# Editing an antibody against a Sphingomonas DUF6894 protein

The starting design is an antibody Fv that sits across the strands, a loop and a helix of a DUF6894 domain-containing protein from Sphingomonas.

Target: MLRYFFYIRDGQTFVDLQGTELADIHAAKREAVQFAGHLLSDQPDTAWDGTKWVLRVTDANDLTLFSLTFFATDGAVNCH

Starting design: VH: EVQLVESGGGLIQPGGSLRLSCSASEFTLSTNTMTWVRQAPGKGLEWVSIIYLGGSTNYADSVKGRFSISRDDSRNTLYLQMNSLRAEDTAVYYCARLAYLIETEDGPIQDEIWGQGTMVTVSS VL: QSALTQPPSASGSPGQSVTISCTGTRSDFGDLEYVSWYQQHPGKAPKLIISEREYRASGVPARFSGSKSGNRASLTVSGLQTEDEADYYCSSYDSSSGLRVFGTGTKVTVL

A model of the two together, with the target as the first chain:
């Protein structure tokens, strides 16, 4: 079991204090996707505020293991 | 107000089953780490179970295989299913939302929130 | 058998300081990770008051402070007041169980 730390927008919005105990990095990637899904479902308007969402996952030494990035863009009608 | 309210405690015989509920007000369970903690009468605190941000769970060795933590997002309610109950499971059971920092320095902090507990008595 | 040991009691007069220790006693426990301190008044739920990463619960005054070194942590309550009379628990991550564990608890009495 390893402990993974989840951060949104590089710690400006959410800073994981206690970490999450998971079996391996594959479990951590699945957990990250599930968490992102819950966030988007809870706050659907945040995808359209023009900012990029970055979910950064680290080990206990603040080493970035992977990131998920989310953002929404308008279609070609709004290309100016 | 932000709060947690436990229910479902009571008197049960050894070997029985009981499901505790924890209703959340004014915050979403599914985007928070939630936990159950118990305290036997006159004794210290014990972490029982946890459900993490992405829905992964963990359990104290004393309850593994007998207890199951879950949540119902549509009801915003956390559950603890307790099977094969033993006398040593007698305790007040608390649910809690764990703290995290939202922003540093002058930004808001999400405090850890506890319910007032529900009593489970396992006795013949 | 407890992974984290605290003195069963501590006391001080109003205005004085009380320090509560929390020691990892298992040989495989290692350095304490993510130490937190809880206060519990009789008949009430526990309250997280401070932890590592500069966490301080709303309304907790600066006279509550913590330190950590190796397998030992300490909570110091300075300027002791009558409302500080309570049970205090430390908590730290236990990698062997994959959960956090509570210390044995300390009853603080204000004389």
């Amino acid at each position: 079991m390893l402990r993974y730390f989840f951060y949104i927008r590089d710690g400006q919005t959410f800073v994981d204090l206690q970490g999450t105990e998971l079996a391996d990095i594959h479990a951590a990637k699945r957990e990250a996707v599930q968490f992102a899904g819950h966030l988007l479902s809870d706050q659907p308007d945040t995808a359209w505020d023009g900012t990029k969402w970055v979910l950064r996952v680290t080990d206990a030494n603040d080493l970035t293991l992977f990131s998920l990035t989310f953002f929404a863009t308008d279609g070609a009608v709004n290309c100016h | 107000e932000v709060q947690l309210v436990e229910s479902g405690g009571g008197l049960i015989q050894p070997g029985g089953s009981l499901r505790l509920s924890c209703s959340a007000s004014e915050f979403t369970l599914s985007t928070n780490t939630m936990t159950w903690v118990r305290q036997a009468p006159g004794k210290g605190l014990e972490w029982v179970s946890i459900i993490y941000l992405g829905g992964s769970t963990n359990y104290a060795d004393s309850v593994k295989g007998r207890f199951s933590i879950s949540r119902d997002d549509s009801r915003n309610t956390l559950y603890l299913q307790m099977n094969s109950l033993r006398a040593e499971d007698t305790a007040v059971y608390y649910c809690a939302r764990l703290a995290y920092l939202i922003e540093t320095e002058d930004g808001p902090i999400q405090d850890e929130i506890w319910g007032q507990g529900t009593m489970v008595t396992v006795s013949s | 058998q407890s992974a984290l040991t605290q003195p069963p009691s501590a006391s001080g007069s109003p205005g004085q300081s009380v320090t509560i220790s929390c020691t990892g006693t298992r040989s495989d426990f290692g350095d304490l990770e993510y130490v937190s301190w809880y206060q519990q008044h009789p008949g009430k739920a526990p309250k997280l008051i401070i932890s590592e990463r500069e966490y301080r619960a709303s309304g907790v005054p600066a006279r509550f402070s913590g330190s950590k070194s190796g397998n030992r942590a300490s909570l110091t309550v300075s300027g002791l007041q009558t409302e500080d009379e309570a049970d205090y628990y430390c908590s730290s991550y236990d990698s062997s169980s994959g959960l956090r564990v509570f210390g044995t608890g300390t009853k603080v009495t204000v004389l």

Every structure and outcome here comes from computational prediction, with nothing measured. Numbering runs sequentially along each chain.

Heavy-chain CDR-H1 rests on the target's helix at His38, Leu39 and Asp42, while CDR-H2 hydrogen-bonds to target Glu31 and covers target Phe14 and Phe35. CDR-H3 pairs with the backbone of target Val15, and the light chain reaches target Arg3, Tyr7, Leu17, Gln18 and Glu21.

Each variant is compared with the working design, the best so far, and its edits carry forward only if it does better.

## Heavy-chain S30R and T33Y

Heavy-chain Ser30 touches target His38, while heavy-chain Thr33 has no steady partner. Is this variant predicted to bind worse than the start? No, far better, and it becomes the working design.

The arginine forms a salt bridge with target Asp42. The tyrosine lies along target Asp16, Gln18 and Gly19, hydrogen-bonding to Asp16, Thr20 and the Gly19 backbone. Its long, hydroxyl-tipped ring probably fills a gap threonine cannot span, though either edit could contribute.

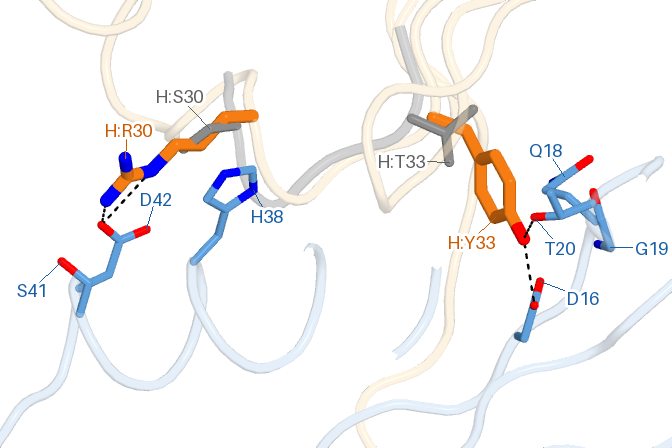
Heavy-chain T33Y and S30R, old side chains gray and new ones orange, with target Asp16, Thr20, His38 and Asp42 in blue. The close-ups each come from a single predicted structure, whose polar contacts are dashed; the text follows the consensus of the predictions, so the two can differ.

## Heavy-chain R30S and Y52N

Heavy-chain Arg30 pairs with target Asp42, and heavy-chain Tyr52 rests on target Thr20 and Glu21. Should we expect these edits to change binding? No, the prediction leaves it about intact.

The asparagine still meets Thr20, and heavy-chain Thr28 regains a hydrogen bond to Asp42, perhaps offsetting the lost bridge. This points to heavy-chain Tyr33 as the main source of the earlier gain.

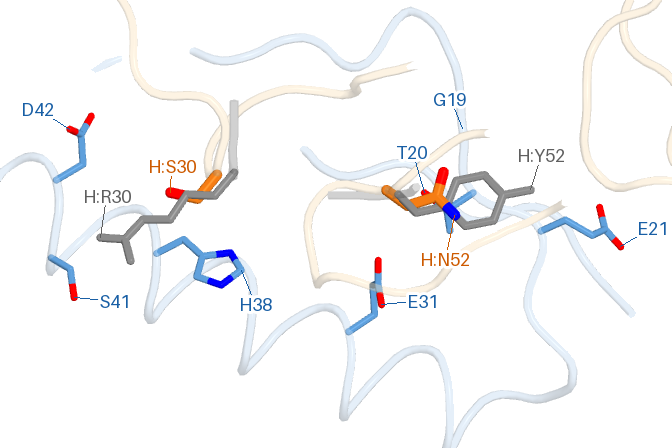
Heavy-chain Y52N and R30S with target Thr20, Glu21, His38 and Asp42.

## Heavy-chain Y33S, Y52H and L53F, light-chain Y34V

Heavy-chain Tyr33 and Tyr52 hold the target's Asp16 to Glu21 stretch, while heavy-chain Leu53 and light-chain Tyr34 touch target phenylalanines. Might these edits make a weaker binder? Yes, a far weaker one is predicted.

The other new residues all reach the target, but the serine finds no lasting contact. Losing the ring at heavy-chain position 33 is the likeliest cause.

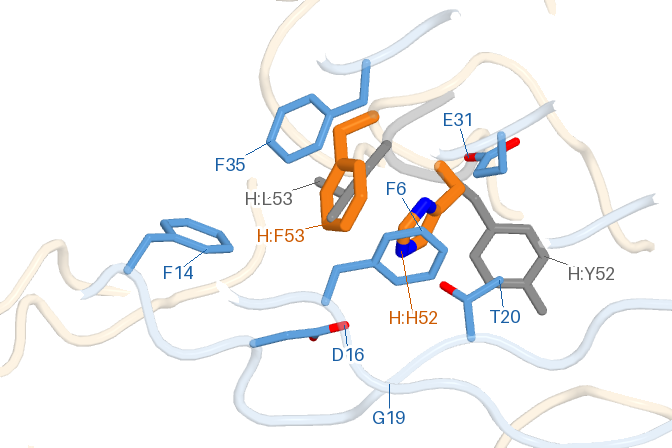
Heavy-chain L53F and Y52H with target Phe6, Phe14, Thr20 and Phe35.

## Heavy-chain T28R and S56K

Heavy-chain Thr28 grazes target Asp42, and heavy-chain Ser56 bonds to target Glu31 through backbone and side chain. With these edits in place, is binding predicted to drop? Yes, it is.

The arginine leans on Asp42, but the lysine lies against target Leu22, and heavy-chain positions 55 and 56 lose their bonds to Glu31. That carboxylate seems to prefer well-placed hydrogen bonds to a flexible positive charge.

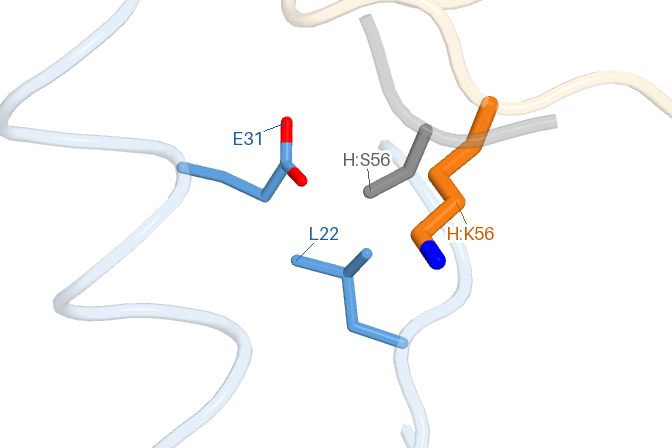
Heavy-chain S56K with target Leu22 and Glu31.

## Heavy-chain Y33I, light-chain Y93S

Heavy-chain Tyr33 grips the target's Asp16 loop, and light-chain Tyr93 meets target Arg3 and Glu21. Would these edits strengthen binding? No, it is predicted to weaken sharply.

The isoleucine touches only target Gln18, while the serine bonds to Arg3 but loses Glu21. Hydrophobic bulk probably cannot replace the tyrosine's hydrogen bonds to the loop.

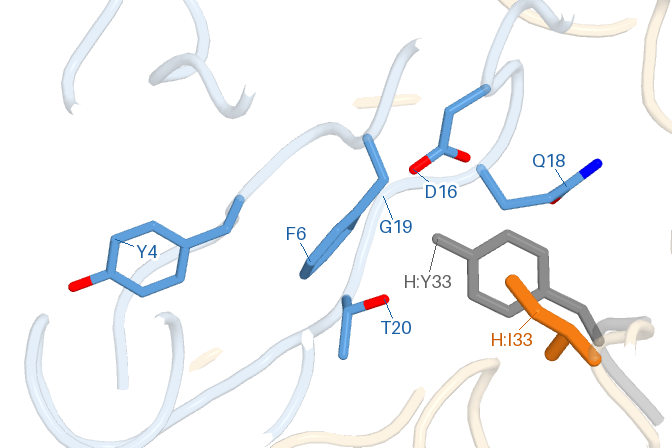
Heavy-chain Y33I with target Asp16, Gln18, Gly19 and Thr20.

## Heavy-chain Y33I and L101E

Heavy-chain Tyr33 bonds to target Asp16 and Thr20, and heavy-chain Leu101 pairs with target Val15. Is this variant predicted to be worse than the working design? Yes, far worse.

No reliable binding pose emerges, so contacts cannot explain the result. Removing the tyrosine while placing a charge beside a hydrophobic valine is plausibly costly.

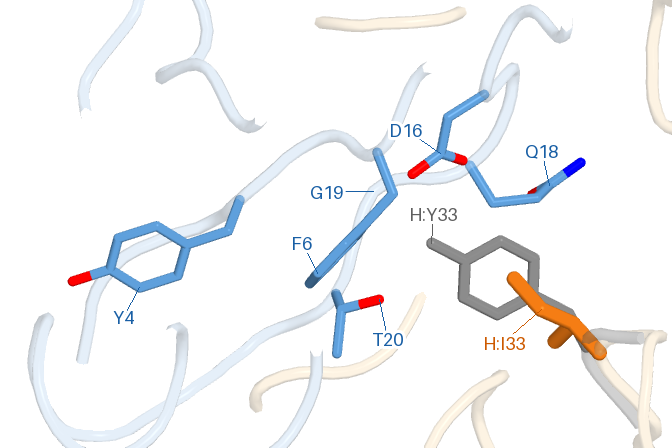
Heavy-chain Y33I with target Phe6, Asp16, Gln18 and Thr20.

## Heavy-chain T28D and G54K, light-chain R53I and Y93V

Heavy-chain Thr28 and Gly54 sit by target Asp42 and Glu31, while light-chain Arg53 and Tyr93 bond to target Tyr7 and Glu21. Should we expect binding to stay intact? No, the predicted change is greatly for the worse.

The antibody's placement is too uncertain to read. Repulsion from Asp42, crowding at the former glycine and lost hydrogen bonds are all possible.

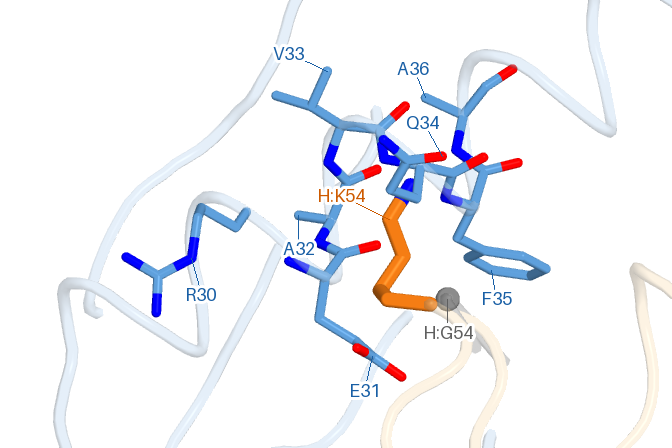
Heavy-chain G54K, laid onto the working design's pose, with target Glu31, Gln34 and Phe35.

## Heavy-chain Y33R and Y52R

These two tyrosines cover much of the target from Asp16 to Glu21. Might arginines make a weaker binder? Yes, far weaker in the prediction.

With no trustworthy pose, the reason stays open. Although this patch is acidic, opposite charge apparently cannot substitute for fit.

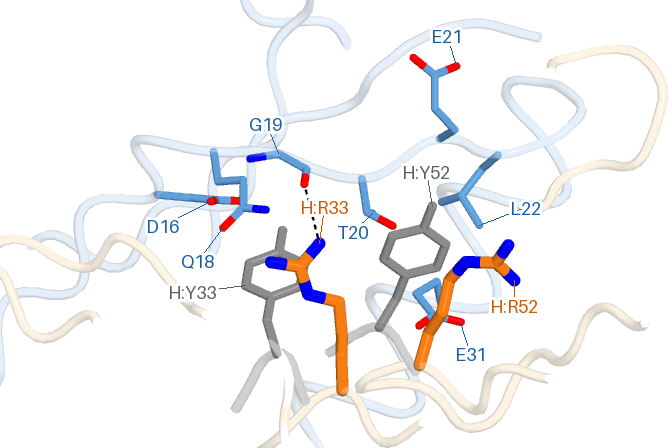
Heavy-chain Y33R and Y52R with target Asp16, Thr20 and Glu21.

## Heavy-chain T28R and L29I

Heavy-chain Thr28 only brushes target Asp42, and heavy-chain Leu29 makes no regular contact. Suppose both are edited: is binding predicted to drop? No, it is predicted to rise, and both edits join the working design.

The arginine forms a salt bridge with Asp42, while the isoleucine stays off the target. The bridge is the likely benefit, though the isoleucine may help position it, since T28R alongside S56K makes no such bridge.

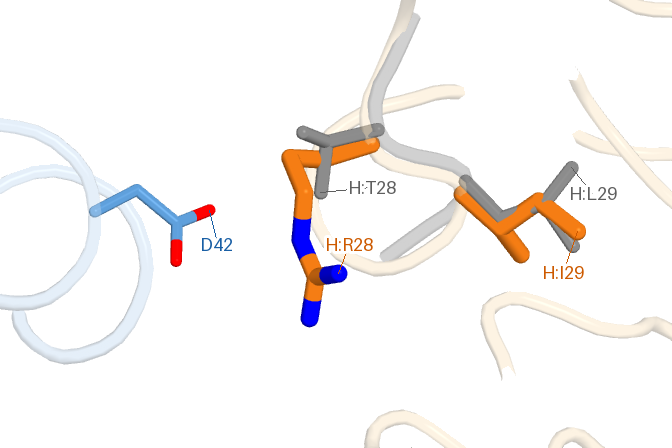
Heavy-chain T28R and L29I with target Asp42.

## Heavy-chain Y33H and S56N

Heavy-chain Tyr33 holds the target's Asp16 loop, and heavy-chain Ser56 holds target Glu31. Would this variant bind more strongly? No, predicted binding weakens greatly.

The histidine keeps target Asp16 and Gln18 but misses Gly19 and Thr20, suggesting its ring is too short. The asparagine still bonds to Glu31, but backbone bonds from heavy-chain positions 55 and 56 disappear, so both edits may hurt.

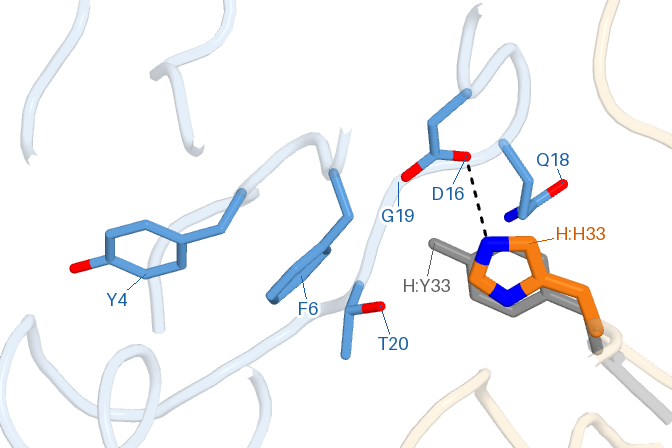
Heavy-chain Y33H with target Asp16, Gln18, Gly19 and Thr20.

## Heavy-chain Y33S, G55E and L98F, light-chain G98I

Heavy-chain Tyr33 and Leu98 share target Gln18, heavy-chain Gly55 bonds to target Glu31, and light-chain Gly98 skims target Glu21. Is this variant expected to bind worse? Yes, much worse.

The glutamate adds target Gln34 and His38, the phenylalanine keeps Gln18, and the isoleucine finds target Met1. These contacts apparently cannot compensate for the serine letting go of the target's loop.

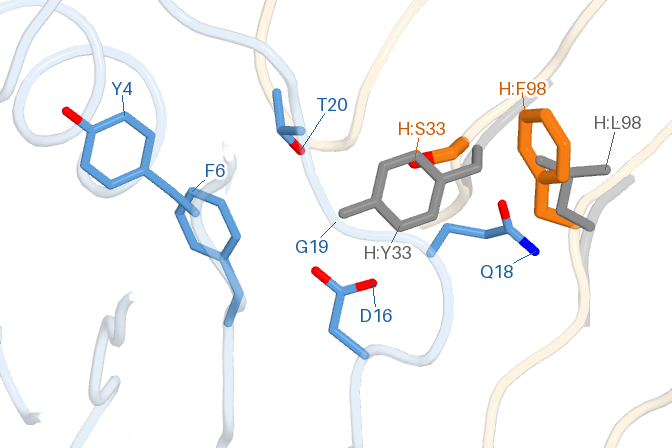
Heavy-chain Y33S and L98F with target Asp16, Gln18 and Thr20.

## Heavy-chain Y52L, light-chain Y34D

Heavy-chain Tyr52 lies on target Thr20 and Glu21, and light-chain Tyr34 on target Arg3 and Phe5. Should we expect binding to hold or change? It is predicted to change for the worse.

The leucine keeps Thr20. The aspartate forms a salt bridge with Arg3 but leaves Phe5, and light-chain Arg53 ends up near the like-charged target Arg3. Lost aromatic packing and repulsion may outweigh the new attraction.

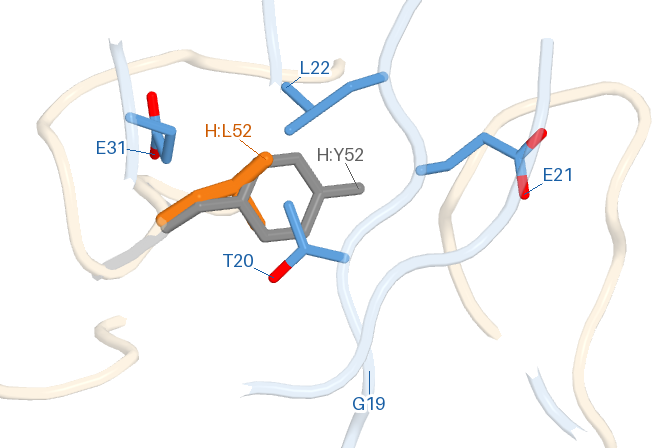
Heavy-chain Y52L with target Thr20 and Glu21.

## Heavy-chain Y52H, G107V, P108V and Q110F

Heavy-chain Tyr52 touches target Thr20 and Glu21, while the three CDR-H3 residues have no stable target contact. Might these edits make a weaker binder? The prediction is stronger, in fact, and all four enter the working design.

The histidine keeps Thr20, and the other three still stay clear. However, heavy-chain Ile102 now meets target Gln12 and Phe14, and heavy-chain Glu103 pairs backbones with target Thr13. The edits may settle CDR-H3 along that strand, though none can be credited alone.

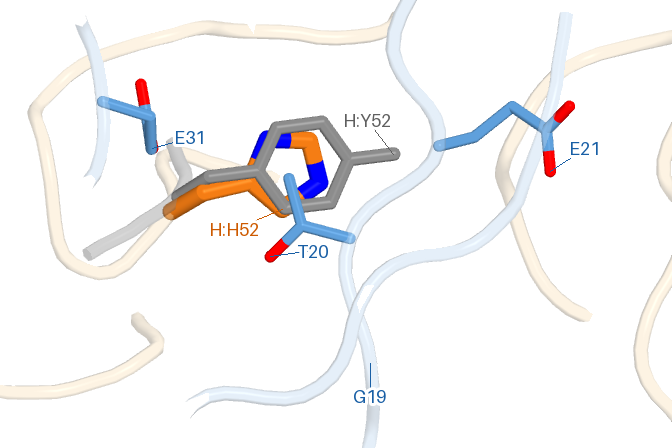
Heavy-chain Y52H with target Gly19, Thr20 and Glu21.

## Heavy-chain R30I, light-chain S95T

Heavy-chain Arg30 engages target His38 and Asp42, and light-chain Ser95 just reaches target Glu21. With these edits, is binding predicted to drop? No, it stays about level, and the working design stands.

The isoleucine keeps His38, and the threonine remains marginal. Heavy-chain Arg28 still holds Asp42, which probably makes the lost salt bridge dispensable.

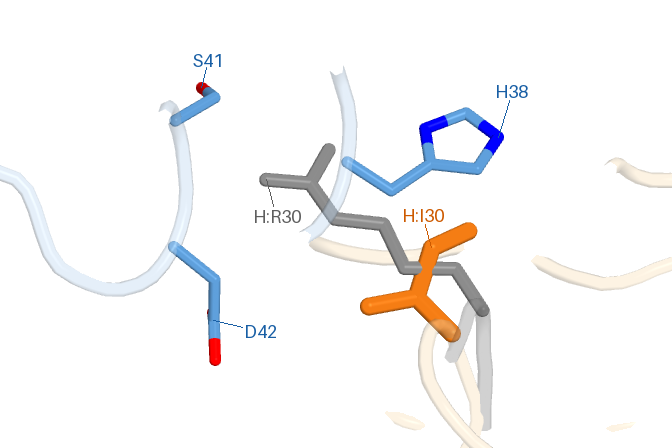
Heavy-chain R30I with target His38, Ser41 and Asp42.

## Heavy-chain G54W and I102T

Heavy-chain Gly54 bonds through its backbone to target Glu31, and heavy-chain Ile102 covers target Gln12 and Phe14. Would these edits tighten binding? No, it is predicted to weaken greatly.

The tryptophan spreads over target Phe6, Thr20, Leu22, Glu31 and Phe35, but heavy-chain positions 54 and 55 lose their Glu31 bonds. The threonine gives up Phe14, and heavy-chain Arg28 loses its salt bridge. The bulky ring may displace more useful contacts than it adds.

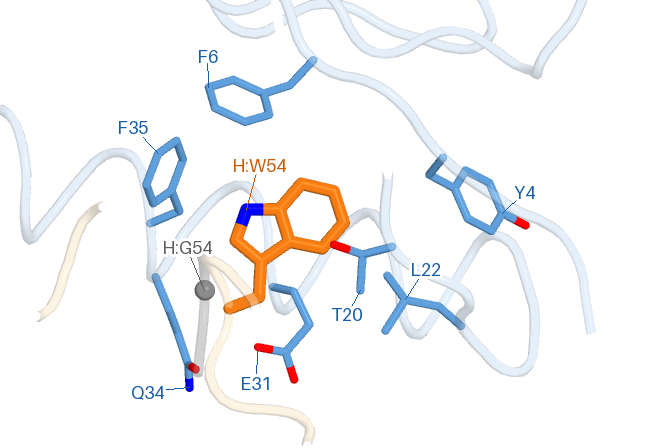
Heavy-chain G54W with target Phe6, Leu22, Glu31 and Phe35.

## Heavy-chain Y33V, light-chain R100V

Heavy-chain Tyr33 lies along the target's Asp16 loop, while light-chain Arg100 scarcely meets target Gln18. Is this variant predicted to bind worse? Yes, by a wide margin.

Neither valine holds the target, and heavy-chain Ala99 loses its backbone bond to Gln18. Because the arginine has so little contact to lose, the missing tyrosine is the probable cause.

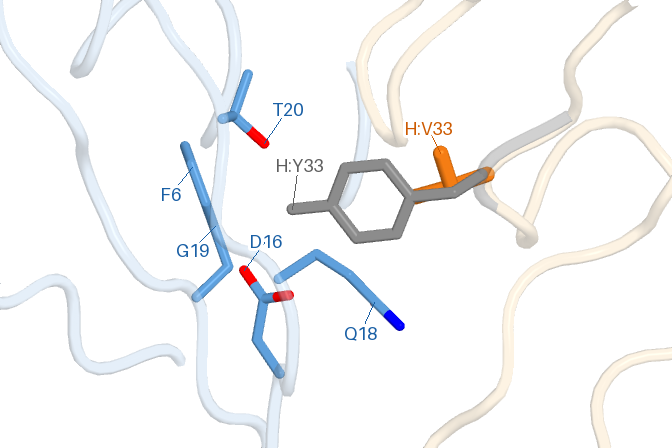
Heavy-chain Y33V with target Asp16, Gln18, Gly19 and Thr20.

## Heavy-chain Y33D, light-chain Y93N

Heavy-chain Tyr33 hydrogen-bonds to target Asp16, and light-chain Tyr93 to target Glu21. Should we expect binding to come through unchanged? No, it is predicted to be far worse.

The new aspartate sits close to Asp16, probably turning attraction into repulsion. The asparagine touches target Arg3 but loses Glu21, which may add to the cost.

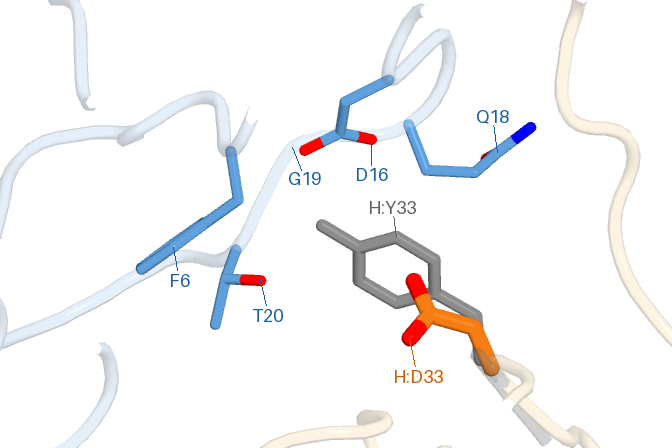
Heavy-chain Y33D with target Asp16, Gln18 and Thr20.

## What this target wants

The best design carries heavy-chain T28R, L29I, S30R, T33Y, Y52H, G107V, P108V and Q110F. Its interface is modelled confidently, and it is predicted to bind far better than the start.

Final design: VH: EVQLVESGGGLIQPGGSLRLSCSASEFRIRTNYMTWVRQAPGKGLEWVSIIHLGGSTNYADSVKGRFSISRDDSRNTLYLQMNSLRAEDTAVYYCARLAYLIETEDVVIFDEIWGQGTMVTVSS VL: QSALTQPPSASGSPGQSVTISCTGTRSDFGDLEYVSWYQQHPGKAPKLIISEREYRASGVPARFSGSKSGNRASLTVSGLQTEDEADYYCSSYDSSSGLRVFGTGTKVTVL

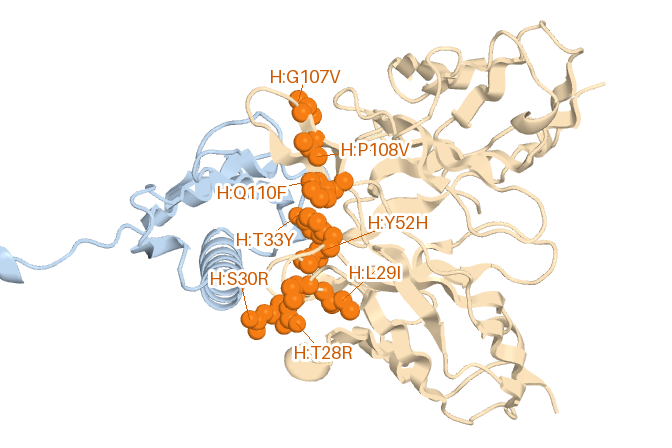
The final complex, target pale blue and binder pale orange, with side chains that differ from the start as orange spheres.

Above all, the predictions favor tyrosine at heavy-chain position 33, packing along the target's loop and bonding to Asp16, Gly19 and Thr20. Every variant replacing it fares far worse, although each carries other edits too.

They also favor small residues at heavy-chain positions 54 to 56 to cradle target Glu31, hydrophobic heavy-chain Leu53 against the target's phenylalanines, and a CDR-H3 backbone paired with target Thr13 and Val15. Arginine at heavy-chain position 28 appears to suit target Asp42, while heavy-chain positions 30 and 52 seem more tolerant. Light-chain Tyr34 and Tyr93 look worth keeping around target Arg3.

The predictions argue against an acid beside target Asp16, bulk in the turn around target Glu31, and trading well-placed hydrogen bonds for extra contact or opposite charge alone.